Researcher: The target is the EsaB/YukD family protein from Eubacteriales: MMIVKVIFAEMNHAYDFKVDETQKVKQVATEMAEMIAEKEHLNLSKDPGMFLLCQQNRQSVFLPESTLADNQVSYGDTLFLV

The starting binder is a nanobody, with both chains numbered sequentially: QVQLVETGGGLVQAGGSLRLSCATSGFLSRVLRAGWYRQAPGKERELVASIRIYGSTSYADSVKGRFTISRDNAKNTISLEMNSLKPDDTAVYYCNIITIQNPGRTNWGQGTQVTVSS

Folding the sequences together gives this model.
Amino acid sequence: MMIVKVIFAEMNHAYDFKVDETQKVKQVATEMAEMIAEKEHLNLSKDPGMFLLCQQNRQSVFLPESTLADNQVSYGDTLFLV
Amino acid sequence: QVQLVETGGGLVQAGGSLRLSCATSGFLSRVLRAGWYRQAPGKERELVASIRIYGSTSYADSVKGRFTISRDNAKNTISLEMNSLKPDDTAVYYCNIITIQNPGRTNWGQGTQVTVSS
Repeated sequence: MMIVKVIFAEMNHAYDFKVDETQKVKQVATEMAEMIAEKEHLNLSKDPGMFLLCQQNRQSVFLPESTLADNQVSYGDTLFLV
Repeated sequence: QVQLVETGGGLVQAGGSLRLSCATSGFLSRVLRAGWYRQAPGKERELVASIRIYGSTSYADSVKGRFTISRDNAKNTISLEMNSLKPDDTAVYYCNIITIQNPGRTNWGQGTQVTVSS
């Protein structure tokens, strides 16, 4: 488990999440998006893989079938949910 | 650096429809997410709708079922189809994009005025 700061890019709001770094990115991103959408009163599409995680310095999105650990995410890193 | 131009605003009676368009200077295939926002006088800018690179969409509760966001990668445009318009939808509408190169940076256009009369 680790704590990361997640910026929901479309609203530029930041959230702290306690996440399992061994869980697949697609599952982590979906869970984050659902919690944020409930808080922000957004209606989200239910399509799989609709949210992506990335870091500003990487020039790429995390592969959905990878993990945060695979992407070498450190405690307290800032991620963008897009 | 991507430039954004919003068009399609105007004056419309309640119950009417408008289609907003956002032209971008960059290729939409490099855009992770695009969104429409609106701001009424004296209020904060709020998210209305967004669409992501793979086509998933999000809508504010206040516009659900009435507004549809879409993107046309060939024309480099992002559109907002607005139906069943209400006076409360009156605002300046802005588009915005997020790119892979600068995911934390936002670029705003000049906006387009939508006025819905009762």

Modeller: All structures and binding changes here are computed from predicted interfaces rather than measured.

Researcher: The first step changes the binder's Arg52 to Tyr in CDR2 and Pro103 to Gly in CDR3. What do the old residues touch?

Modeller: That is unknown, because the starting design has no reliable docked position. The pair is disfavored by the calculation, and the variant is just as hard to place. The starting design remains the reference, the best so far, on which each step builds.

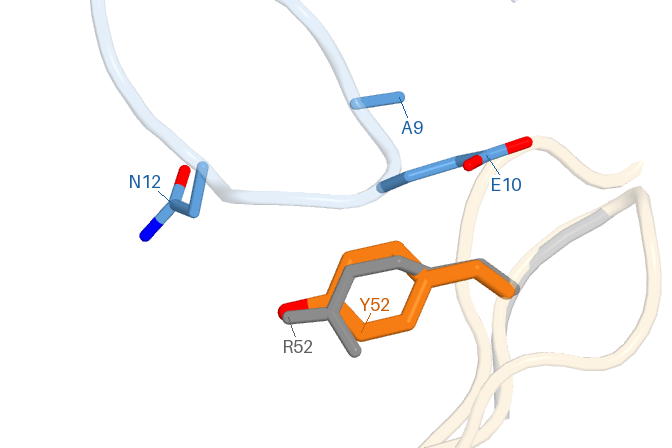
Arg52 to Tyr near target Ala9, Glu10 and Asn12, with the old side chain gray, the new one orange and target residues blue. Each close-up shows one of several predicted models, with close polar atoms joined by dashes; only those that persist from model to model count as bonds in the text.

Researcher: What about Arg52 to Asn with Tyr54 to Arg, both in CDR2?

Modeller: This is predicted to weaken binding. The positive charge moves along the loop and an aromatic ring is lost, but with neither design placed, no contact explains the result.

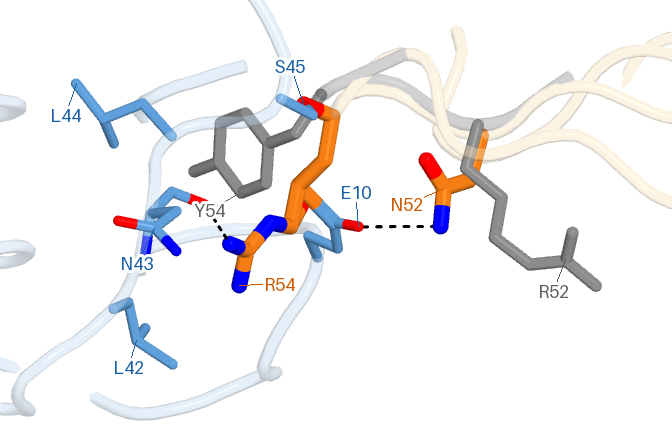
Arg52 to Asn and Tyr54 to Arg, with target Glu10 and Leu42 through Ser45.

Researcher: Suppose Arg52 to Tyr and Thr57 to Val in CDR2 join Ile100 to Gly and Gln101 to Ser in CDR3.

Modeller: The calculation disfavors the set. The binding geometry stays uncertain, and no single substitution can be blamed.

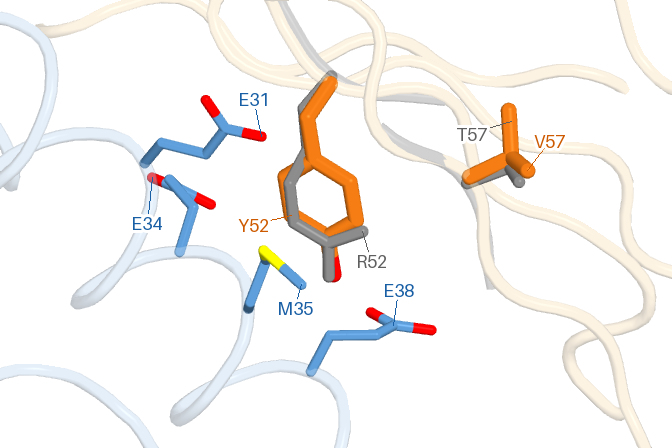
Arg52 to Tyr and Thr57 to Val, with target Glu31, Glu34, Met35 and Glu38.

Researcher: And Leu32 to Tyr in CDR1, with Ser56 to Gly in CDR2?

Modeller: Weaker binding is predicted. One side chain grows and the other disappears, without the nanobody settling on a site.

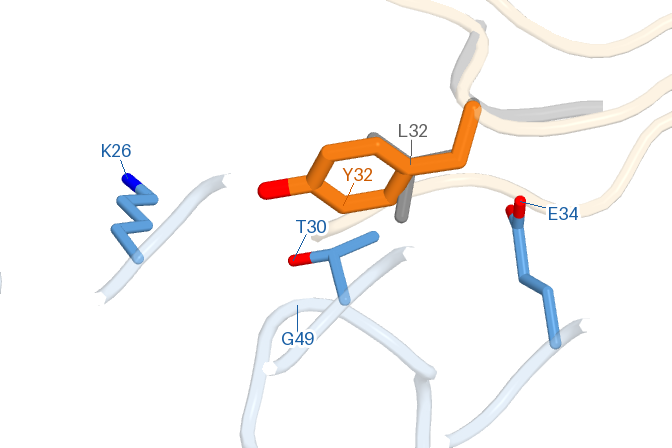
Leu32 to Tyr, with target Lys26, Thr30, Glu34 and Gly49.

Researcher: Next are Arg33 to Thr in CDR1 and Tyr54 to Met in CDR2.

Modeller: Together they are disfavored. They give up a charge and a ring, though there is no dependable complex to show whether either matters.

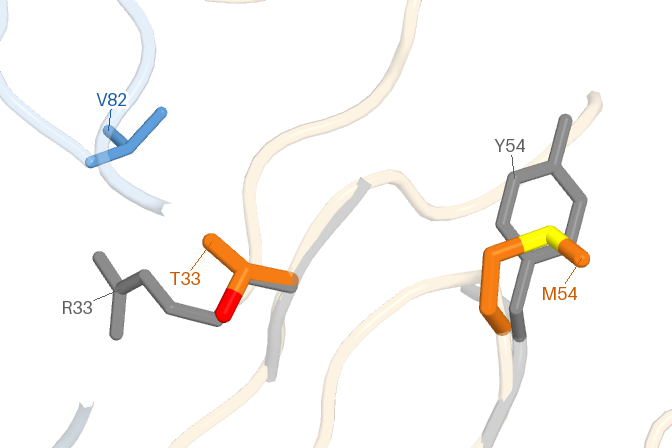
Arg33 to Thr and Tyr54 to Met, with target Val82.

Researcher: How do Tyr59 to Phe in CDR2 and Gln101 to Tyr in CDR3 fare?

Modeller: They are predicted to weaken binding, again with no trustworthy pose to say why. The reference is still the starting design.

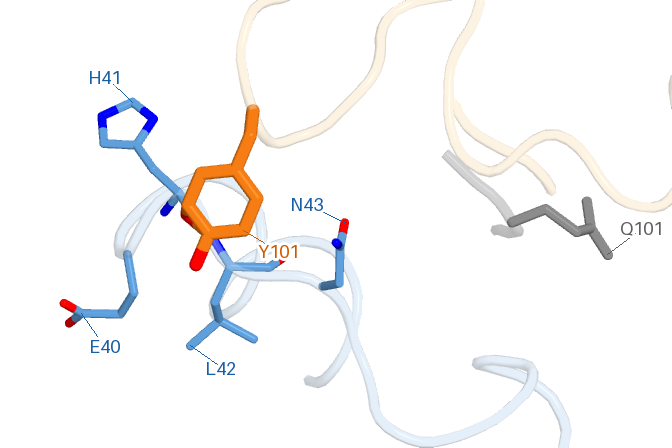
Gln101 to Tyr, with target Glu40, His41, Leu42 and Asn43.

Researcher: Now take Ser56 to Gly with Gln101 to Lys, from that same unplaced design.

Modeller: The calculation favors this pair, which becomes the reference, and a credible pose appears. Binder Gly56 grazes the target loop at Ser45, Asp47, Pro48 and Gly49, while Lys101 brushes target Gln59. Such light contacts explain little. Glycine may let CDR2 sit closer, but it was also in the disfavored pair with Leu32 to Tyr, so it is no guarantee.

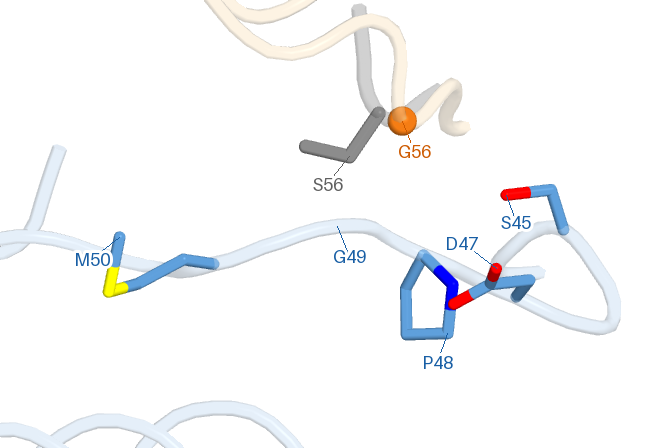
Ser56 to Gly, with target Ser45 and Asp47 through Met50.

Researcher: In CDR3, Ile100 rests against target Gln59 and Ser60, and Gly104 just reaches target Phe80. What of Ile100 to Leu and Gly104 to Gln?

Modeller: Predicted binding is essentially unchanged, so the reference stays. Leu100 adds target Cys54 and Val61 to its neighbors, and Gln104 packs against Phe80. However, binder Arg52 loses its salt bridge to target Glu10, which may cancel the extra packing.

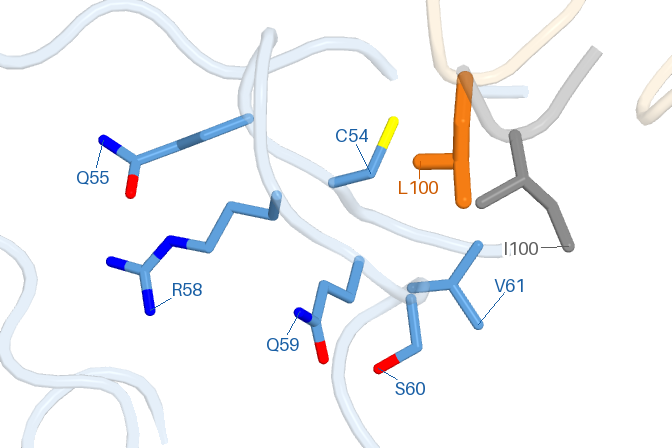
Ile100 to Leu, with target Cys54, Gln59, Ser60 and Val61.

Researcher: Binder Ser50 in CDR2 lies against target Glu10 and hydrogen-bonds to it, while Tyr59 bonds backbone to backbone with target Asn43. What follows from Ser50 to Glu and Tyr59 to Ser?

Modeller: The pair is disfavored, and the pose becomes unreliable. A carboxylate beside Glu10 would plausibly replace a hydrogen bond with repulsion. Serine could still make the backbone bond at 59, though losing the ring may also cost something.

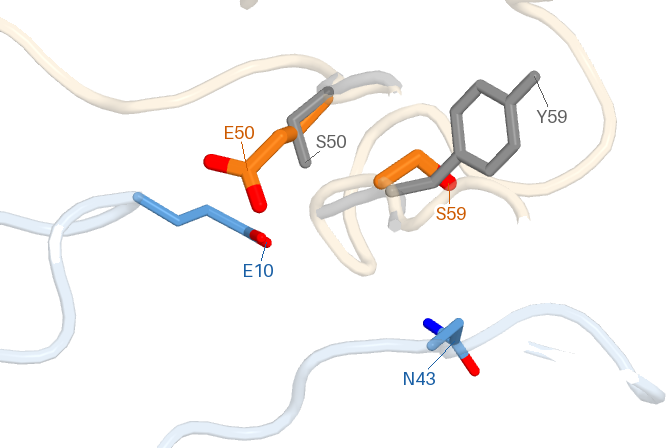
Ser50 to Glu and Tyr59 to Ser, with target Glu10 and Asn43.

Researcher: Consider Leu32 to Trp, Arg52 to Met, Ser58 to Arg and Pro103 to Val. What do the originals do?

Modeller: Leu32 contacts target Val61 and Val82. Arg52 forms a salt bridge with target Glu10, bonds to the Pro48 backbone and leans on Phe51. Ser58 skims target Glu10, Asn43 and Leu44, and Pro103 sits on target Cys54 and Phe80. The set is predicted to weaken binding greatly, and leaves no clear pose. Methionine cannot keep arginine's polar bonds, and tryptophan may crowd the valines, but these effects cannot be separated.

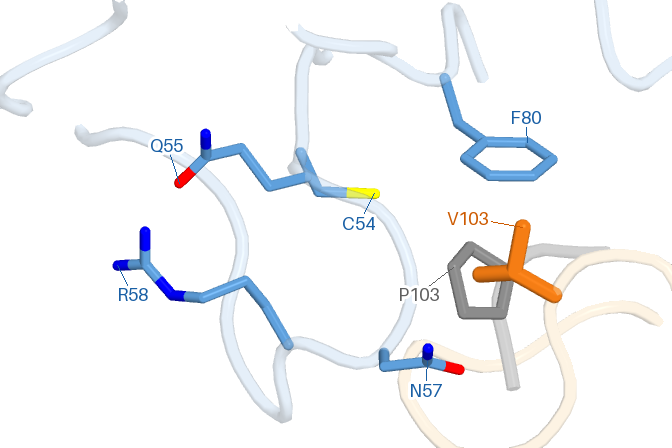
Pro103 to Val, with target Cys54, Gln55, Asn57, Arg58 and Phe80.

Researcher: Binder Thr57 hydrogen-bonds through its backbone to target Ser45, and Pro103 covers target Cys54 and Phe80. How about Thr57 to Ala with Pro103 to His?

Modeller: The calculation disfavors them, and the docking turns uncertain. Alanine retains the backbone groups, so suspicion leans toward losing proline, whose ring both restrains a loop and offers a compact nonpolar surface.

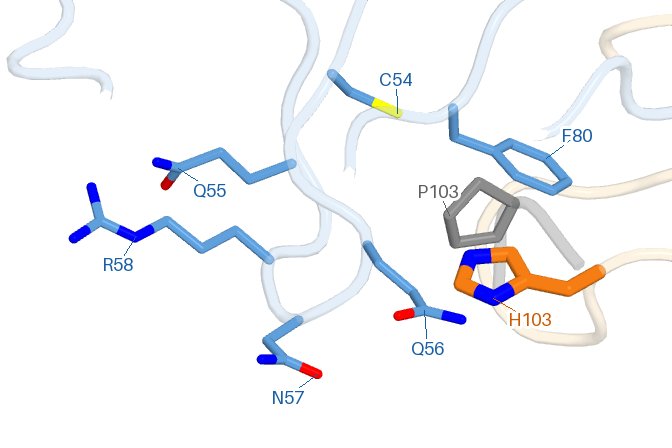
Pro103 to His, with target Cys54 through Arg58 and Phe80.

Researcher: Then Arg52 to Asn and Gly56 to Tyr. The arginine engages target Glu10, Pro48 and Phe51, while the glycine only grazes the loop around target Gly49.

Modeller: This is predicted to strengthen binding and becomes the reference. The pose shifts: Asn52 hydrogen-bonds to the backbone of target Gly49 and Met50, and Tyr56 lies against both residues. Binder Arg30 gains a bond to target Gln59, Tyr54 reaches target Pro64, and Tyr37 bonds to target Glu10 instead of its backbone. Binder Leu47 leaves target Glu10 and Leu42.

A short amide and a flat ring seem to suit this loop, where glycine leaves the backbone accessible. Asn52 was disfavored alongside Tyr54 to Arg, so its value probably depends on its neighbors.

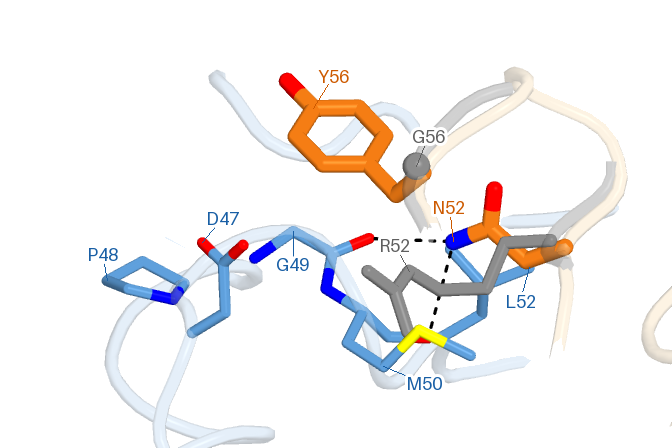
Arg52 to Asn and Gly56 to Tyr, with target Asp47 through Met50 and Leu52.

Researcher: Binder Ser58 now touches target Met50, and Pro103 meets target Cys54, Gln56 and Phe80. What about Ser58 to Asp and Pro103 to Tyr?

Modeller: They are strongly disfavored, with no dependable pose. Aspartate may be a poor neighbor for nonpolar methionine, and tyrosine may not preserve the fit of proline.

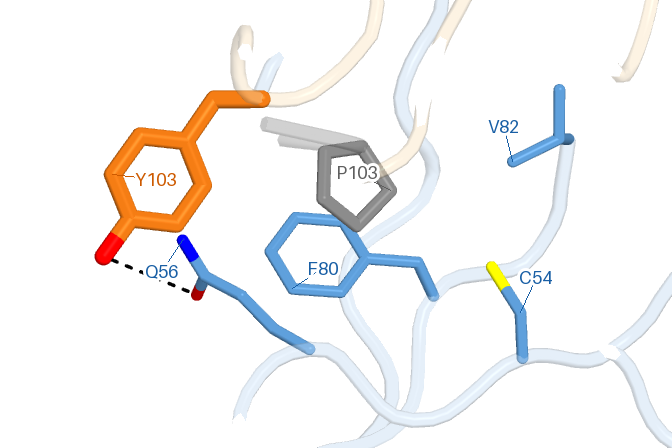
Pro103 to Tyr, with target Cys54, Gln56, Phe80 and Val82.

Researcher: Binder Ser50 hardly reaches target Met50, and Thr106 in CDR3 rests on target Ala9. What happens with Ser50 to Gln and Thr106 to Gln?

Modeller: Stronger binding is predicted, and both carry forward. Gln50 packs against target Met50, and Gln106 hydrogen-bonds to the target's Glu10 backbone. Binder Asn52 also settles against Met50 and Tyr54 against target Leu63, although Tyr37 loses its bond to Glu10. The longer, neutral side chains probably span gaps that serine and threonine leave open.

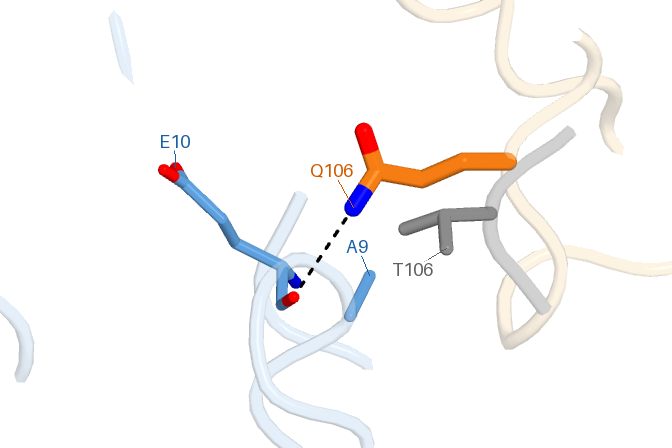
Thr106 to Gln, with target Ala9 and Glu10.

Researcher: Next come Gln50 to Tyr, Tyr54 to His, Ile98 to Leu and Gln106 to Tyr.

Modeller: The glutamines hold the Met50 and Glu10 contacts just described. Binder Tyr54 covers target Leu52, Val61, Leu63 and Pro64, and Ile98 in CDR3 touches target Val82. The calculation heavily disfavors the set, and the pose is no longer reliable. Histidine is smaller and more polar than that hydrophobic patch may want, and rigid rings may not fit where flexible glutamines do. Any of these could contribute.

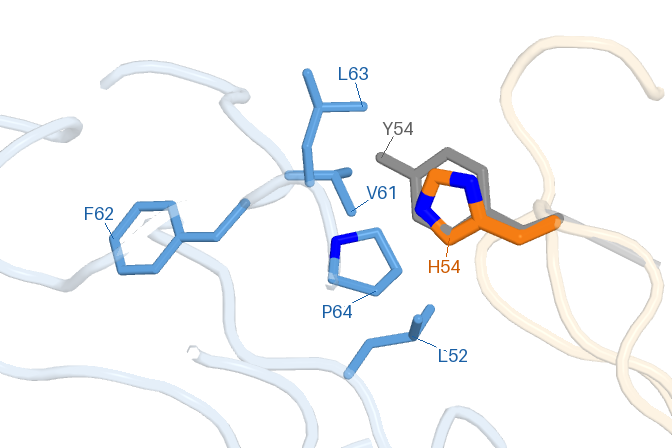
Tyr54 to His, with target Leu52 and Val61 through Pro64.

Researcher: What of Tyr54 to Phe, Thr57 to His, Thr99 to Asn and Ile100 to Met?

Modeller: Tyr54 sits on that same patch, and Thr57 brushes target Asp47 and Met50. Thr99 has no lasting contact, while Ile100 touches target Cys54, Gln59 and Val61. The combination is favored and becomes the reference.

Phe54, His57 and Asn99 largely repeat their predecessors' contacts or lack of them, and Met100 lies against target Gln59 and Ser60. Binder Tyr37 regains its bond to target Glu10, while Lys101 loses a backbone bond to target Gln56. Dropping a hydroxyl beside nonpolar residues could help, but the contacts do not single out a cause.

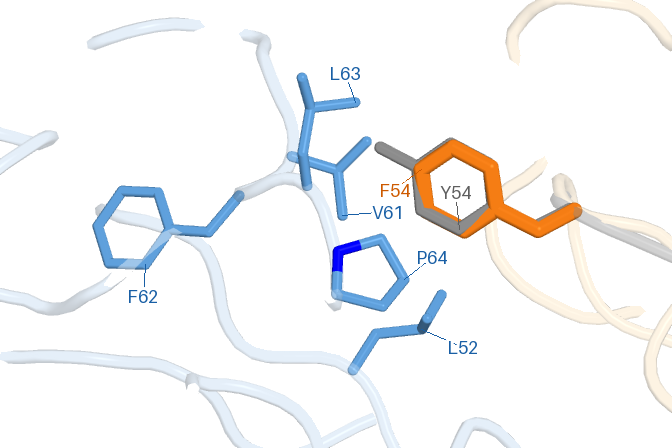
Tyr54 to Phe, with target Leu52 and Val61 through Pro64.

Researcher: Binder Tyr56 lies across target Pro48, Gly49 and Met50, with Pro103 on target Cys54 and Phe80. How do Tyr56 to Trp and Pro103 to Tyr compare?

Modeller: They are predicted to weaken binding substantially. Trp56 keeps target Met50 but otherwise moves to Lys26 and Pro64, and Tyr103 trades target Cys54 for Gln56. Binder Arg33 and Leu47 now meet target Lys46, the arginine bringing like charges together. Binder Leu32 leaves target Val61, Tyr37 loses its bond to Glu10, and Asn52 loses its bond to Gly49. The larger rings seem to push the interface out of register.

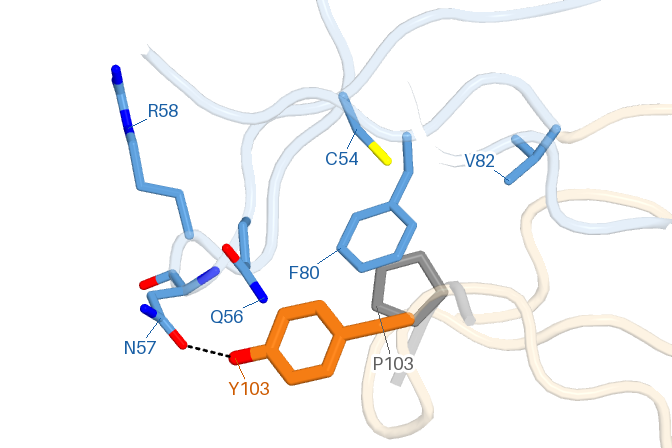
Pro103 to Tyr, with target Cys54, Gln56, Phe80 and Val82.

Researcher: From those same reference contacts, what about Tyr56 to Phe and Pro103 to Arg?

Modeller: This pair is disfavored by a wide margin. Phe56 retains only target Gly49, and Arg103 only Phe80. Binder Arg33 gains contact with target Val82, but Tyr37 again loses Glu10. Both new residues cover less of their sites, which may explain the result, though their shares are unknown.

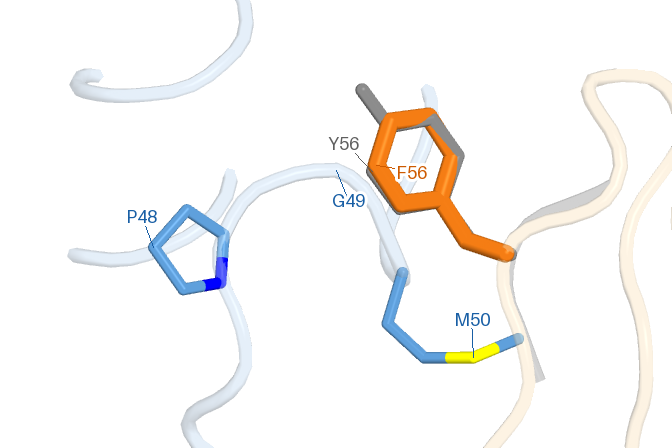
Tyr56 to Phe, with target Pro48, Gly49 and Met50.

Researcher: Which design is best overall?

Modeller: The reference that introduced Phe54, which also carries Gln50, Asn52, Tyr56, His57, Asn99, Met100, Lys101 and Gln106. It is predicted to bind far more strongly than the start, with moderate confidence in its interface.

Its sequence is: QVQLVETGGGLVQAGGSLRLSCATSGFLSRVLRAGWYRQAPGKERELVAQINIFGYHSYADSVKGRFTISRDNAKNTISLEMNSLKPDDTAVYYCNIINMKNPGRQNWGQGTQVTVSS

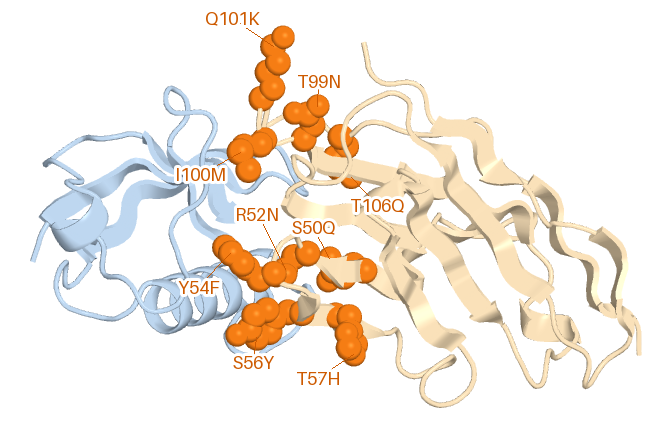
The final complex, with the target pale blue, the binder pale orange and side chains that differ from the start as orange spheres.

Researcher: What does this target want from a binder?

Modeller: The predictions favor nonpolar cover for its strands and the adjoining loop. Binder Phe54 lies on target Leu52, Val61, Leu63 and Pro64; Leu32 on Leu52, Val61 and Val82; Ile98 on Val82; and Pro103 on Cys54 and Phe80. Binder Met100 extends the contact to target Gln59 and Ser60.

On the target loop from Pro48 to Met50, they favor a tyrosine ring at binder position 56, a short amide at 52 to bond with the backbone, and glutamine at 50 against the methionine. Target Glu10 takes a salt bridge from binder Arg33, a hydrogen bond from framework Tyr37 and a bond to its backbone from Gln106.

The predictions discourage acidic residues at binder positions 50 and 58, bulky rings at 32, and more polar or non-aromatic residues at 54. Every variant replacing Pro103 is also disfavored. Since substitutions always come in groups, these preferences are inferred from combinations and unproven for any single residue.